A nanobody against a bacterial GNAT family N-acetyltransferase

The site on this bacterial GNAT family N-acetyltransferase posed a problem of mixed chemistry. Its strands and loops set arginines and a glutamate beside leucines and exposed backbone, so a binder had to accommodate charge, nonpolar surface and hydrogen-bonding groups within one patch. Every structure and binding outcome described here was computed, and none was measured.

Target sequence: MDAQVTHQARPGGGLFCIEEGGKRVAEMTYRRLGESHILIDHTFVDPALRGRGVARQLLDAAVAWARASRTRVSASCSYVVTQFARDPSLRDVQA

Starting nanobody: QVQLQESGGGLVQAGGSLRLSCAASGSIISKYITTWYRQAPGKQREWVATMLTDGSTSYASSVEGRFTLSRDNAKNTVYLQMNSLKPEDTAVYYCNLFNRRNDYWGQGTQVTVSS

Modelled complex:
């Protein structure tokens, strides 16, 4: 999946998304729990794109942003909860 | 099934005070992170303040020093004390209760600050 991840930040949260052919095919949403603390609460990937690493592409963008902004990350959606449990390299951003 | 009731909104003049309440039934409020958000007409919802389960608090810079969270466990209620109110504080205020399993929202309470 080579499409660019776009980050749309809002005052109370935001999202990371991927579009193909002008169509949103994946998104990962978050909301703020503090000035430097977010909760990722939803991950969507078009079923036709499952198995292509799209959800991880979104997570990697979110983690890179969190590292750059000194932001800690909590998760409630099953995908990110699983990735945080399985991948020690993500522990530096975990709240 | 957790139920939320927000209350305490209303019309107030600039410089005044209001206390918002987020009252829970069906579960113990201290088991949840309690977060207040607000949304003014034509604007996106913004984060205001958070109380973690251990009682620690944090505030958006636009309200820090003027707004204070507190919790009364006997009444199963988190309060947002809003002092020195400004017209830009005008919004619908929403209480959210979150833990790893559950995410509950109230319907919102209107705060209007006249100049």
């Amino acid at each position: 999946m080579d499409a660019q991840v776009t980050h749309q930040a809002r005052p109370g949260g935001g999202l990371f998304c991927i579009e193909e052919g002008g169509k949103r095919v994946a998104e990962m949403t978050y909301r703020r729990l503090g000035e430097s603390h977010i909760l990722i609460d939803h991950t969507f990937v078009d079923p036709a794109l499952r198995g292509r690493g799209v959800a991880r592409q979104l997570l990697d963008a979110a983690v890179a942003w969190a590292r750059a902004s000194r932001t800690r990350v909590s998760a409630s959606c099953s995908y990110v909860v699983t990735q945080f449990a399985r991948d020690p390299s993500l522990r530096d951003v975990q709240a | 099934q957790v139920q939320l009731q927000e209350s305490g909104g209303g019309l107030v003049q600039a410089g005044g005070s209001l206390r918002l309440s987020c009252a829970a039934s069906g579960s113990i409020i201290s088991k949840y992170i309690t977060t207040w958000y607000r949304q003014a007409p034509g604007k996106q919802r913004e984060w205001v303040a958070t109380m973690l389960t251990d009682g620690s608090t944090s505030y958006a810079s636009s309200v820090e020093g003027r707004f204070t969270l507190s919790r009364d466990n006997a009444k199963n209620t988190v309060y947002l004390q809003m002092n020195s109110l400004k017209p830009e504080d005008t919004a619908v205020y929403y209480c959210n209760l979150f833990n790893r399993r559950n995410d509950y929202w109230g319907q919102g309470t209107q705060v209007t600050v006249s100049s």

Residues are numbered sequentially along each chain, without an antibody numbering scheme, and all mutations were in the binder. Each mutant was made from and compared with the reference, meaning the best design so far. In the starting model, the binder's framework residues Q44 to W47 lay along target R10 to G12 and R32 to E35, CDR2 met target L33, and CDR3 reached target R31, L39 and S76.

The first mutant combined F98V, R100P and D103S in CDR3, and its computed binding was far weaker. It could not be placed reliably on the target. In the reference, F98 had rested against target L39 and S76, R100 had grazed target V81, and D103 had formed a salt bridge with target R31. Lost bulk, lost charge or a loop constrained by proline could each have contributed.

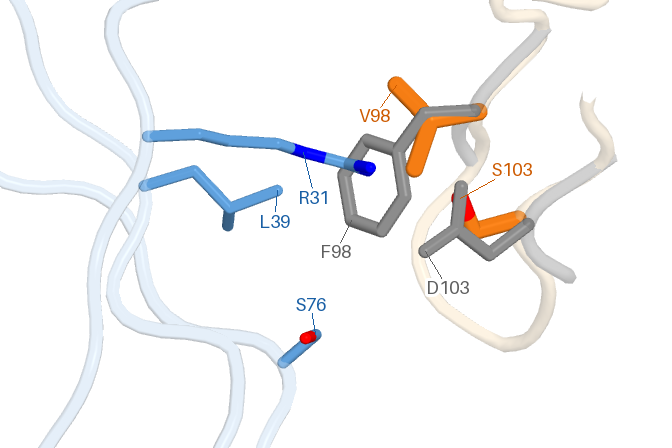
F98V and D103S overlaid on the reference pose near target R31, L39 and S76, with old side chains gray, new ones orange and target residues blue. Dashes in these pictures mark polar contacts in a single prediction; only those that persist from model to model count as bonds in the text.

After R100I and D103S, the binder was predicted to hold the target far more loosely than the reference did. Its placement was again uncertain. Because R100 had only a marginal contact with target V81, the loss of the D103 salt bridge seemed the likelier cause, though it was not isolated.

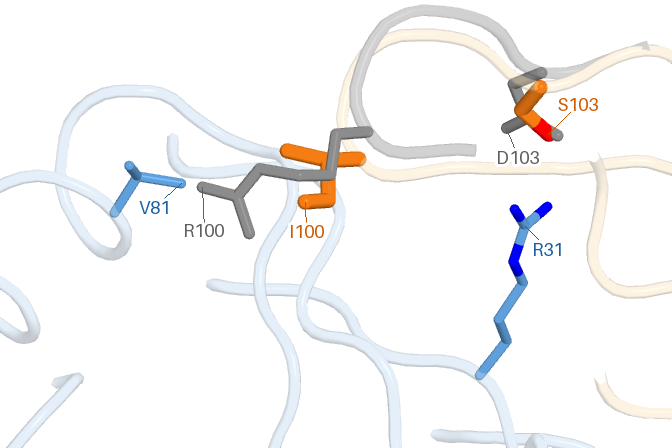
R100I and D103S overlaid on the reference pose near target R31 and V81.

Introducing T35R, Y59W and R100L sharply lowered the predicted affinity. No dependable complex emerged. All the old contacts had been light: T35 in CDR1 with target R32 and L33, Y59 in CDR2 with target E35, and R100 with target V81. An arginine at 35 might have been crowded or repelled near the target's arginines, but the mutations could not be separated.

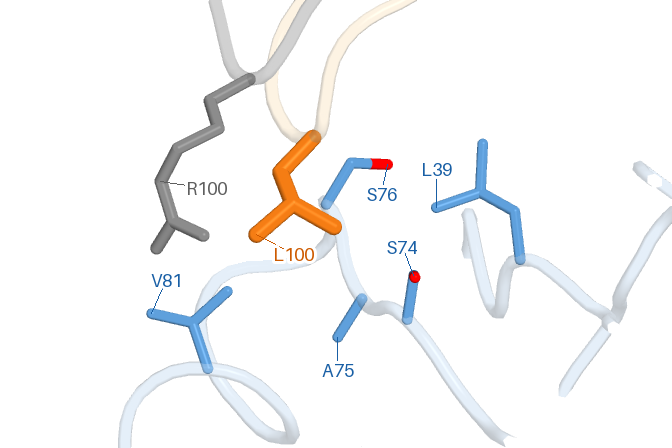
R100L overlaid on the reference pose near target L39, A75, S76 and V81.

Given D54G in CDR2, predicted binding dropped. Neither residue made a lasting contact with the target. Elsewhere, binder D103 no longer sat close to the like charge of target D41, which should have been a relief, so the contacts did not explain the result.

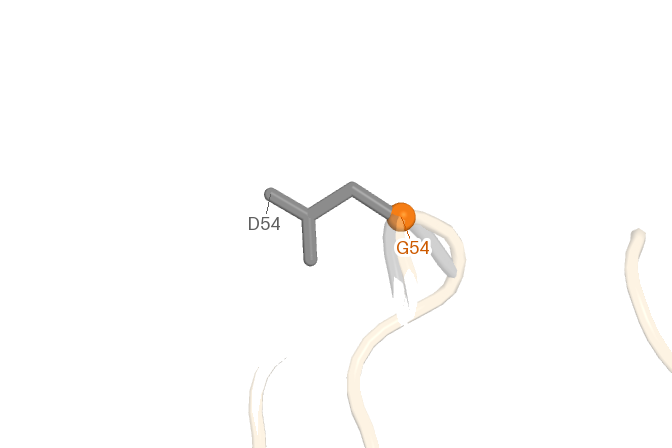
D54G with the old binder overlaid on the new pose and no target residue near enough to draw.

The K31R, F98H and D103P substitutions greatly reduced the modelled affinity. The model settled on no trustworthy arrangement. Binder K31 in CDR1 had been clear of the target, whereas the other mutations put a more polar ring in the position facing target L39 and removed the carboxylate paired with target R31. Either could have been costly.

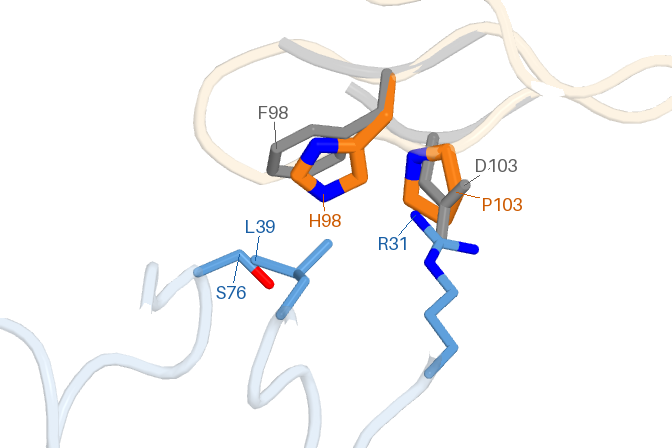
F98H and D103P overlaid on the reference pose near target R31, L39 and S76.

The predictions placed S58D with N102G far above the reference. In CDR2, S58 had only brushed target L33 and G34, while D58 made a hydrogen bond to the backbone of target E35. A carboxylate is a good acceptor for a backbone NH, which offered a plausible reason. Position 102 in CDR3 stayed off the target, but glycine could have eased the loop's shape and shared in the gain. Both mutations were carried forward in a new reference.

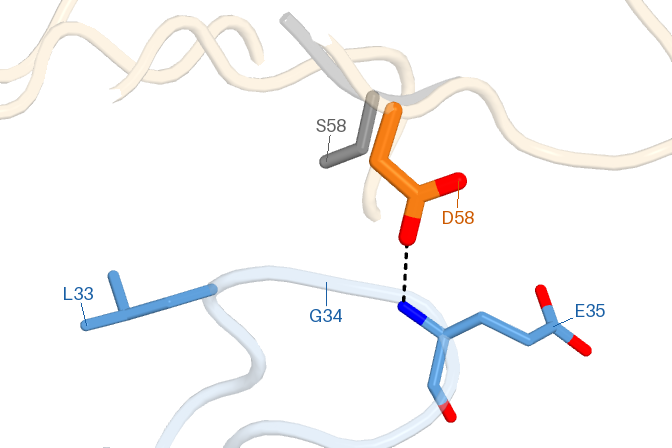
S58D beside target L33, G34 and E35.

For T53I, F98I and R100L together, computed binding was tighter. I98 kept the phenylalanine's contact with target L39 but not with S76. R100 had by then no lasting contact, and L100 lightly met target A75, S76 and V81. Position 53 in CDR2 remained away from the target, and binder W105 lost its contact with target R31. Aliphatic side chains may have suited this largely nonpolar patch, though no single mutation could be credited. This mutant became the reference.

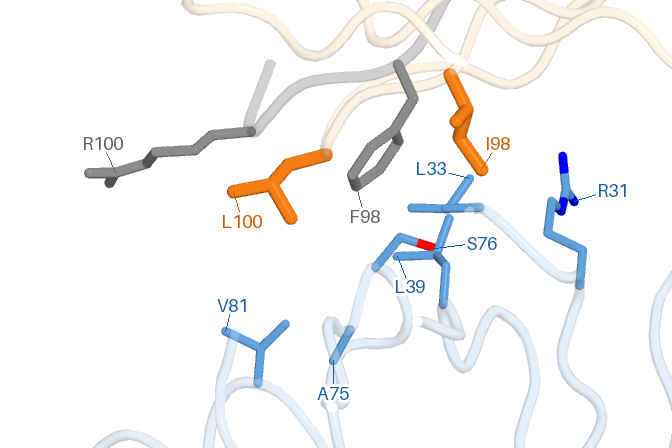
F98I and R100L among target R31, L33, L39, A75, S76 and V81.

After I98H and L100I, the modelled binder held the target more loosely. H98 still lay against target L39, but presumably made a poorer partner for leucine than isoleucine did. I100, which branches closer to the backbone than leucine, lost the light contacts with target A75, S76 and V81.

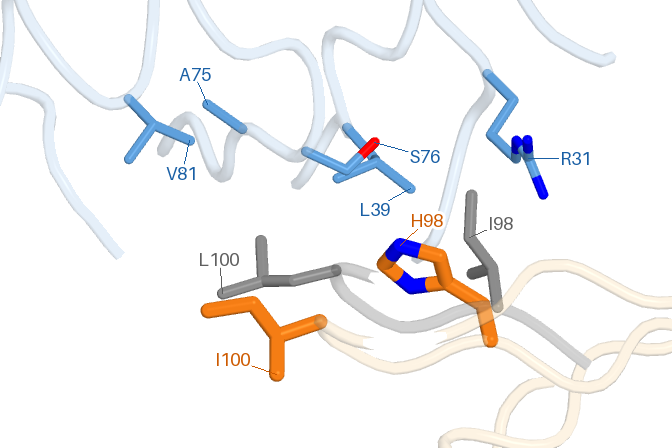
I98H and L100I near target R31, L39, A75, S76 and V81.

Introducing T35I, I98V and D103S lowered the predicted affinity by a wide margin. The binder's position became unreliable. The mutant enlarged the residue that had skimmed target R32 and L33, shortened the one against target L39, and gave up the salt bridge to target R31. As with the earlier D103S mutants, the blame could not be divided.

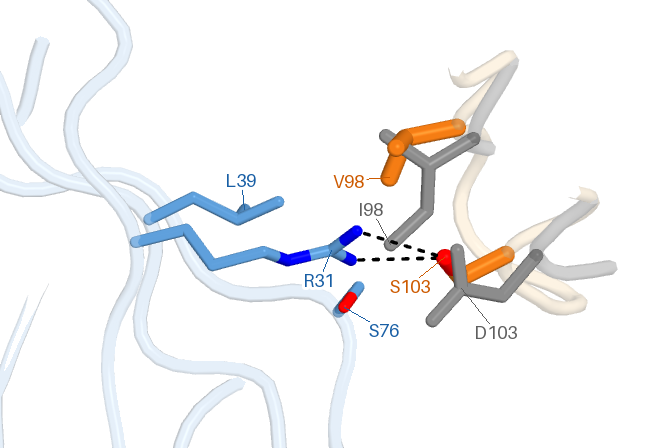
I98V and D103S near target R31, L39 and S76.

With T35M alone, predicted binding fell steeply. The threonine had lightly touched target R32 and L33, and the methionine made a fuller contact with L33. More contact was therefore no guarantee of a better prediction. Since arginine and isoleucine here had also appeared in much poorer mutants, this position may have had little room for anything larger than threonine.

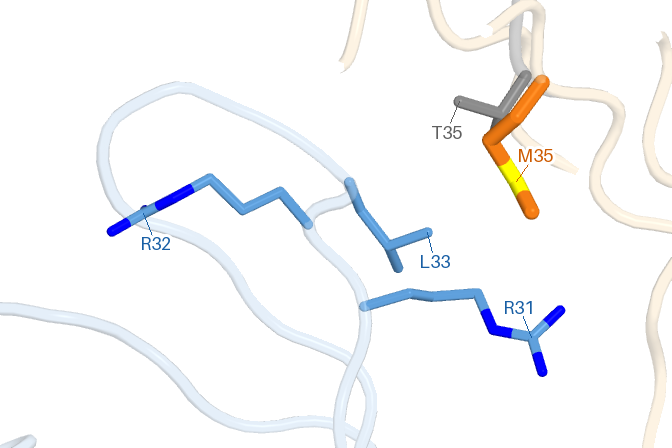
T35M beside target R31, R32 and L33.

The N96D substitution, at the base of CDR3, greatly reduced the computed affinity. The asparagine's hydrogen bond to target R31 became a salt bridge, so the contacts alone did not account for the loss. Binder D103 already paired with that arginine, and a second carboxylate may have repelled the first or been expensive to strip of water.

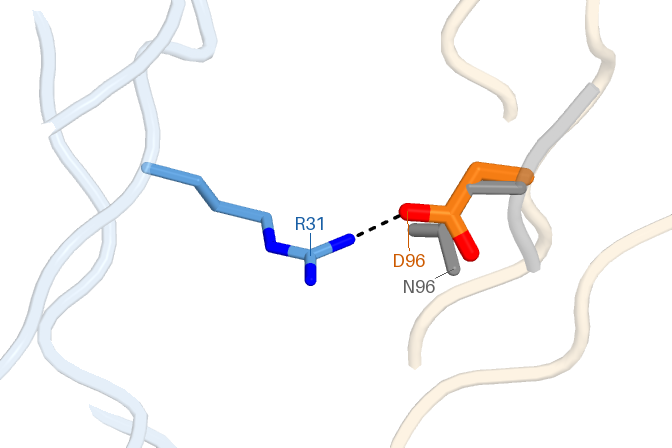
N96D beside target R31.

The prediction for L100H fell below the reference. The leucine's glancing contacts with target A75, S76 and V81 disappeared, and the histidine made no stable replacement. As with I100, this suggested that leucine's shape and reach were useful at the edge of the site.

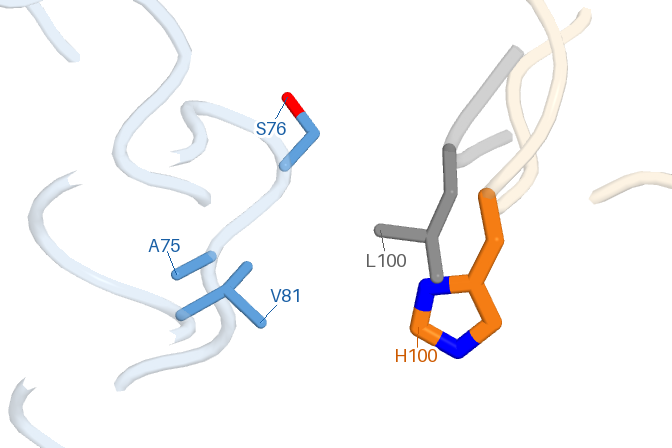
L100H near target A75, S76 and V81.

Computed binding for T50I in CDR2 was far weaker. The mutant had no well-defined position on the target. T50 had both nestled against target L33 and hydrogen-bonded to its backbone. Isoleucine keeps the branching but replaces the hydroxyl with a larger hydrocarbon group, so it probably sacrificed the bond and crowded the space.

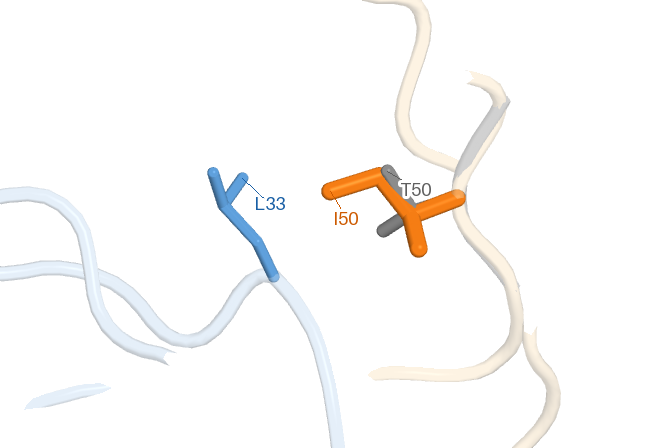
T50I overlaid on the reference pose beside target L33.

After I28S, I98H and L100I, the predicted hold on the target was looser. Position 28 in CDR1 was out of contact with either residue. H98 again stayed against target L39 while I100 lost touch with target A75, S76 and V81. This repeated the result for that pair, with no evident rescue by I28S.

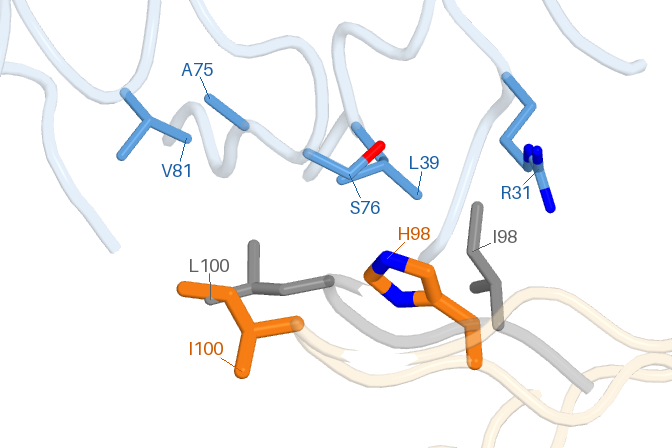
I98H and L100I near target R31, L39, A75, S76 and V81.

Introducing D58Y and D103R lowered the modelled affinity drastically. No convincing complex was obtained. D58, which in this reference only grazed target G34 and E35, gave way to a bulky ring. D103R put a positive charge in the position that had paired with target R31, making repulsion a reasonable suspect, although the tyrosine could also have interfered.

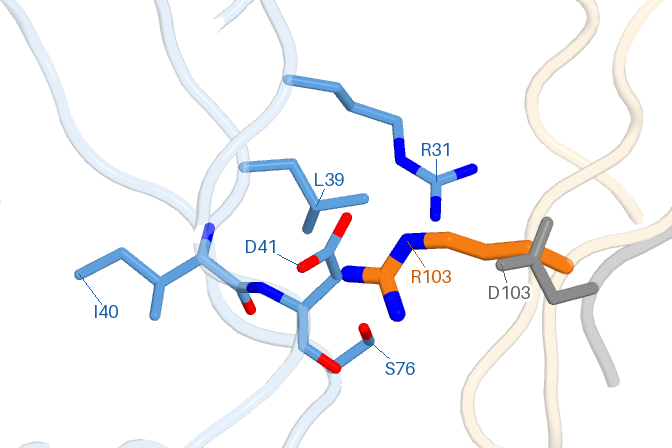
D103R overlaid on the reference pose near target R31, L39, D41 and S76.

Given I33H in CDR1, predicted binding rose. Like the isoleucine before it, the histidine leaned against target L33. The new contacts appeared in CDR2, where binder L52 met target H37 and binder D58 settled against target G34. The flat ring may have let the neighbouring loop sit closer. I33H was kept in the reference.

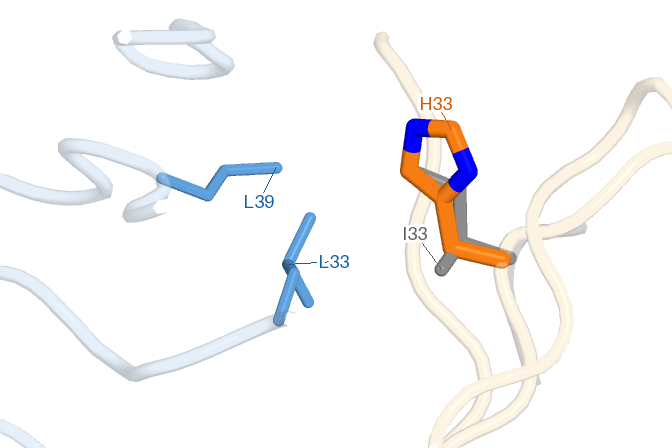
I33H near target L33 and L39.

The T50I, N99Q and D103W substitutions strongly reduced the predicted affinity. The binding geometry was left unresolved. The mutant lacked both the hydroxyl bonded to the backbone of target L33 and the carboxylate paired with target R31, while N99 in CDR3 had merely brushed target S76. T50I had been enough for a large loss in the preceding reference, so this result said little about the other mutations.

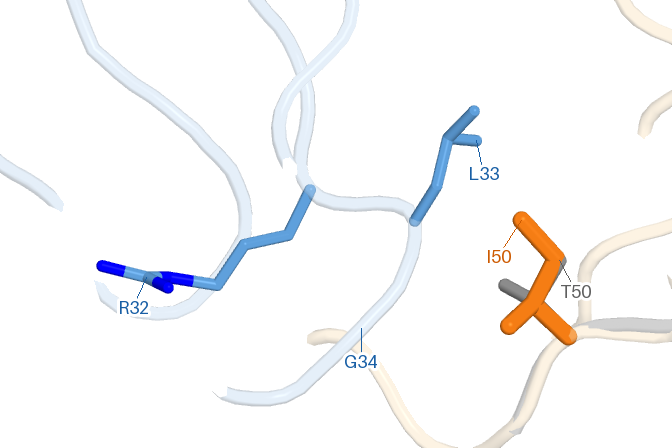
T50I overlaid on the reference pose near target R32, L33 and G34.

The calculations put T50F far below the reference. This mutant also could not be positioned with confidence. Phenylalanine cannot make threonine's hydrogen bond to the backbone of target L33 and needs much more room. As with isoleucine, added nonpolar bulk appeared to be no substitute for a small polar side chain.

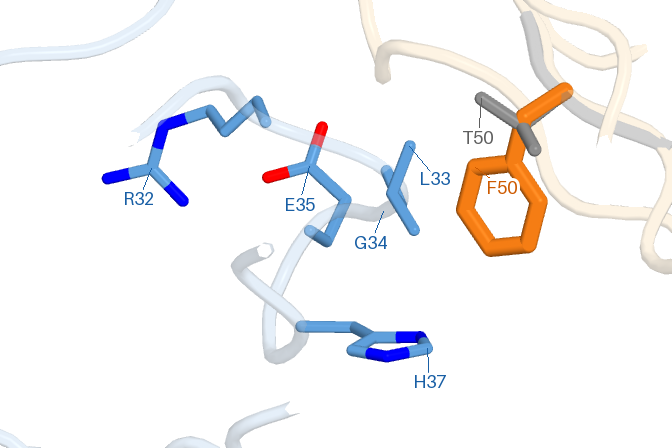
T50F overlaid on the reference pose near target R32, L33, G34, E35 and H37.

For T50A, D58N and L100Y, computed binding was far weaker. A50 still touched target L33 but lost the backbone hydrogen bond. N58 stayed against target G34 and bonded to the backbone of target L33 instead of E35, while Y100 retained only a light touch on target S76. Binder I98 gained contact with target R31, but binder Q44 left target R10, W47 lost its backbone bond to target P11, and L52 left target H37. Alanine should not crowd the site, so the result fitted a need for the hydroxyl at 50 without isolating it.

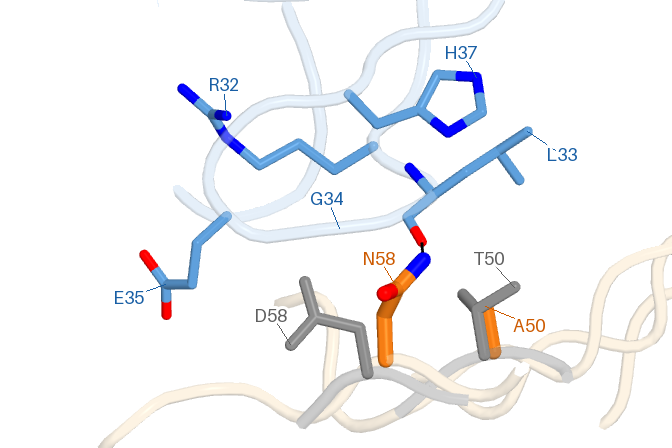
T50A and D58N near target R32, L33, G34, E35 and H37.

The best design overall was the I33H mutant, which also carried T53I, S58D, F98I, R100L and N102G. Its predicted binding was far better than the starting nanobody's, and its interface was modelled with confidence.

Final nanobody: QVQLQESGGGLVQAGGSLRLSCAASGSIISKYHTTWYRQAPGKQREWVATMLIDGSTDYASSVEGRFTLSRDNAKNTVYLQMNSLKPEDTAVYYCNLINLRGDYWGQGTQVTVSS

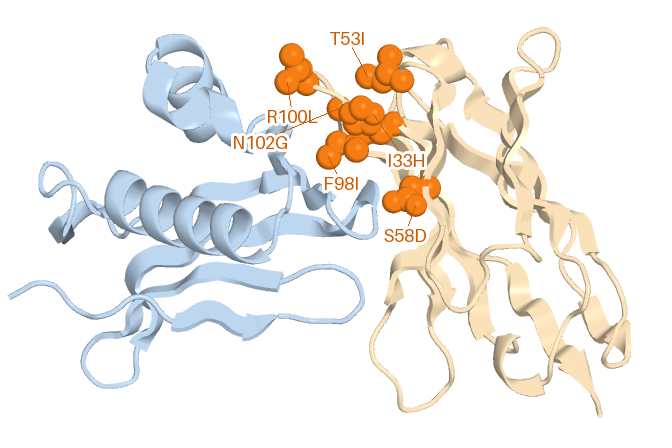
The final complex, with the target pale blue, the binder pale orange and side chains that differ from the start shown as orange spheres.

The predictions favored a binder that satisfied the target's exposed backbone. Binder Y37 bonded to the backbone of target R32, T50 to that of L33, and D58 to that of E35, a residue also reached by binder S61. The framework stretch from Q44 to W47 held target R10 to G12, with W47 also covering target R32 to E35. Those framework positions were never varied, so their side-chain preferences remained untested.

At target R31, the models favored a neutral amide at binder 96 and an aspartate at 103, although 103 was only ever changed alongside other positions. They favored histidine at binder 33 against target L33, leucine at 52 against target H37, isoleucine at 98 against target L39, and leucine at 100 near target A75, S76 and V81. The predictions argued against enlarging T35, replacing T50 with a nonpolar residue, adding an acid at 96, removing the acid at 103, putting histidine at 100, or putting glycine at 54.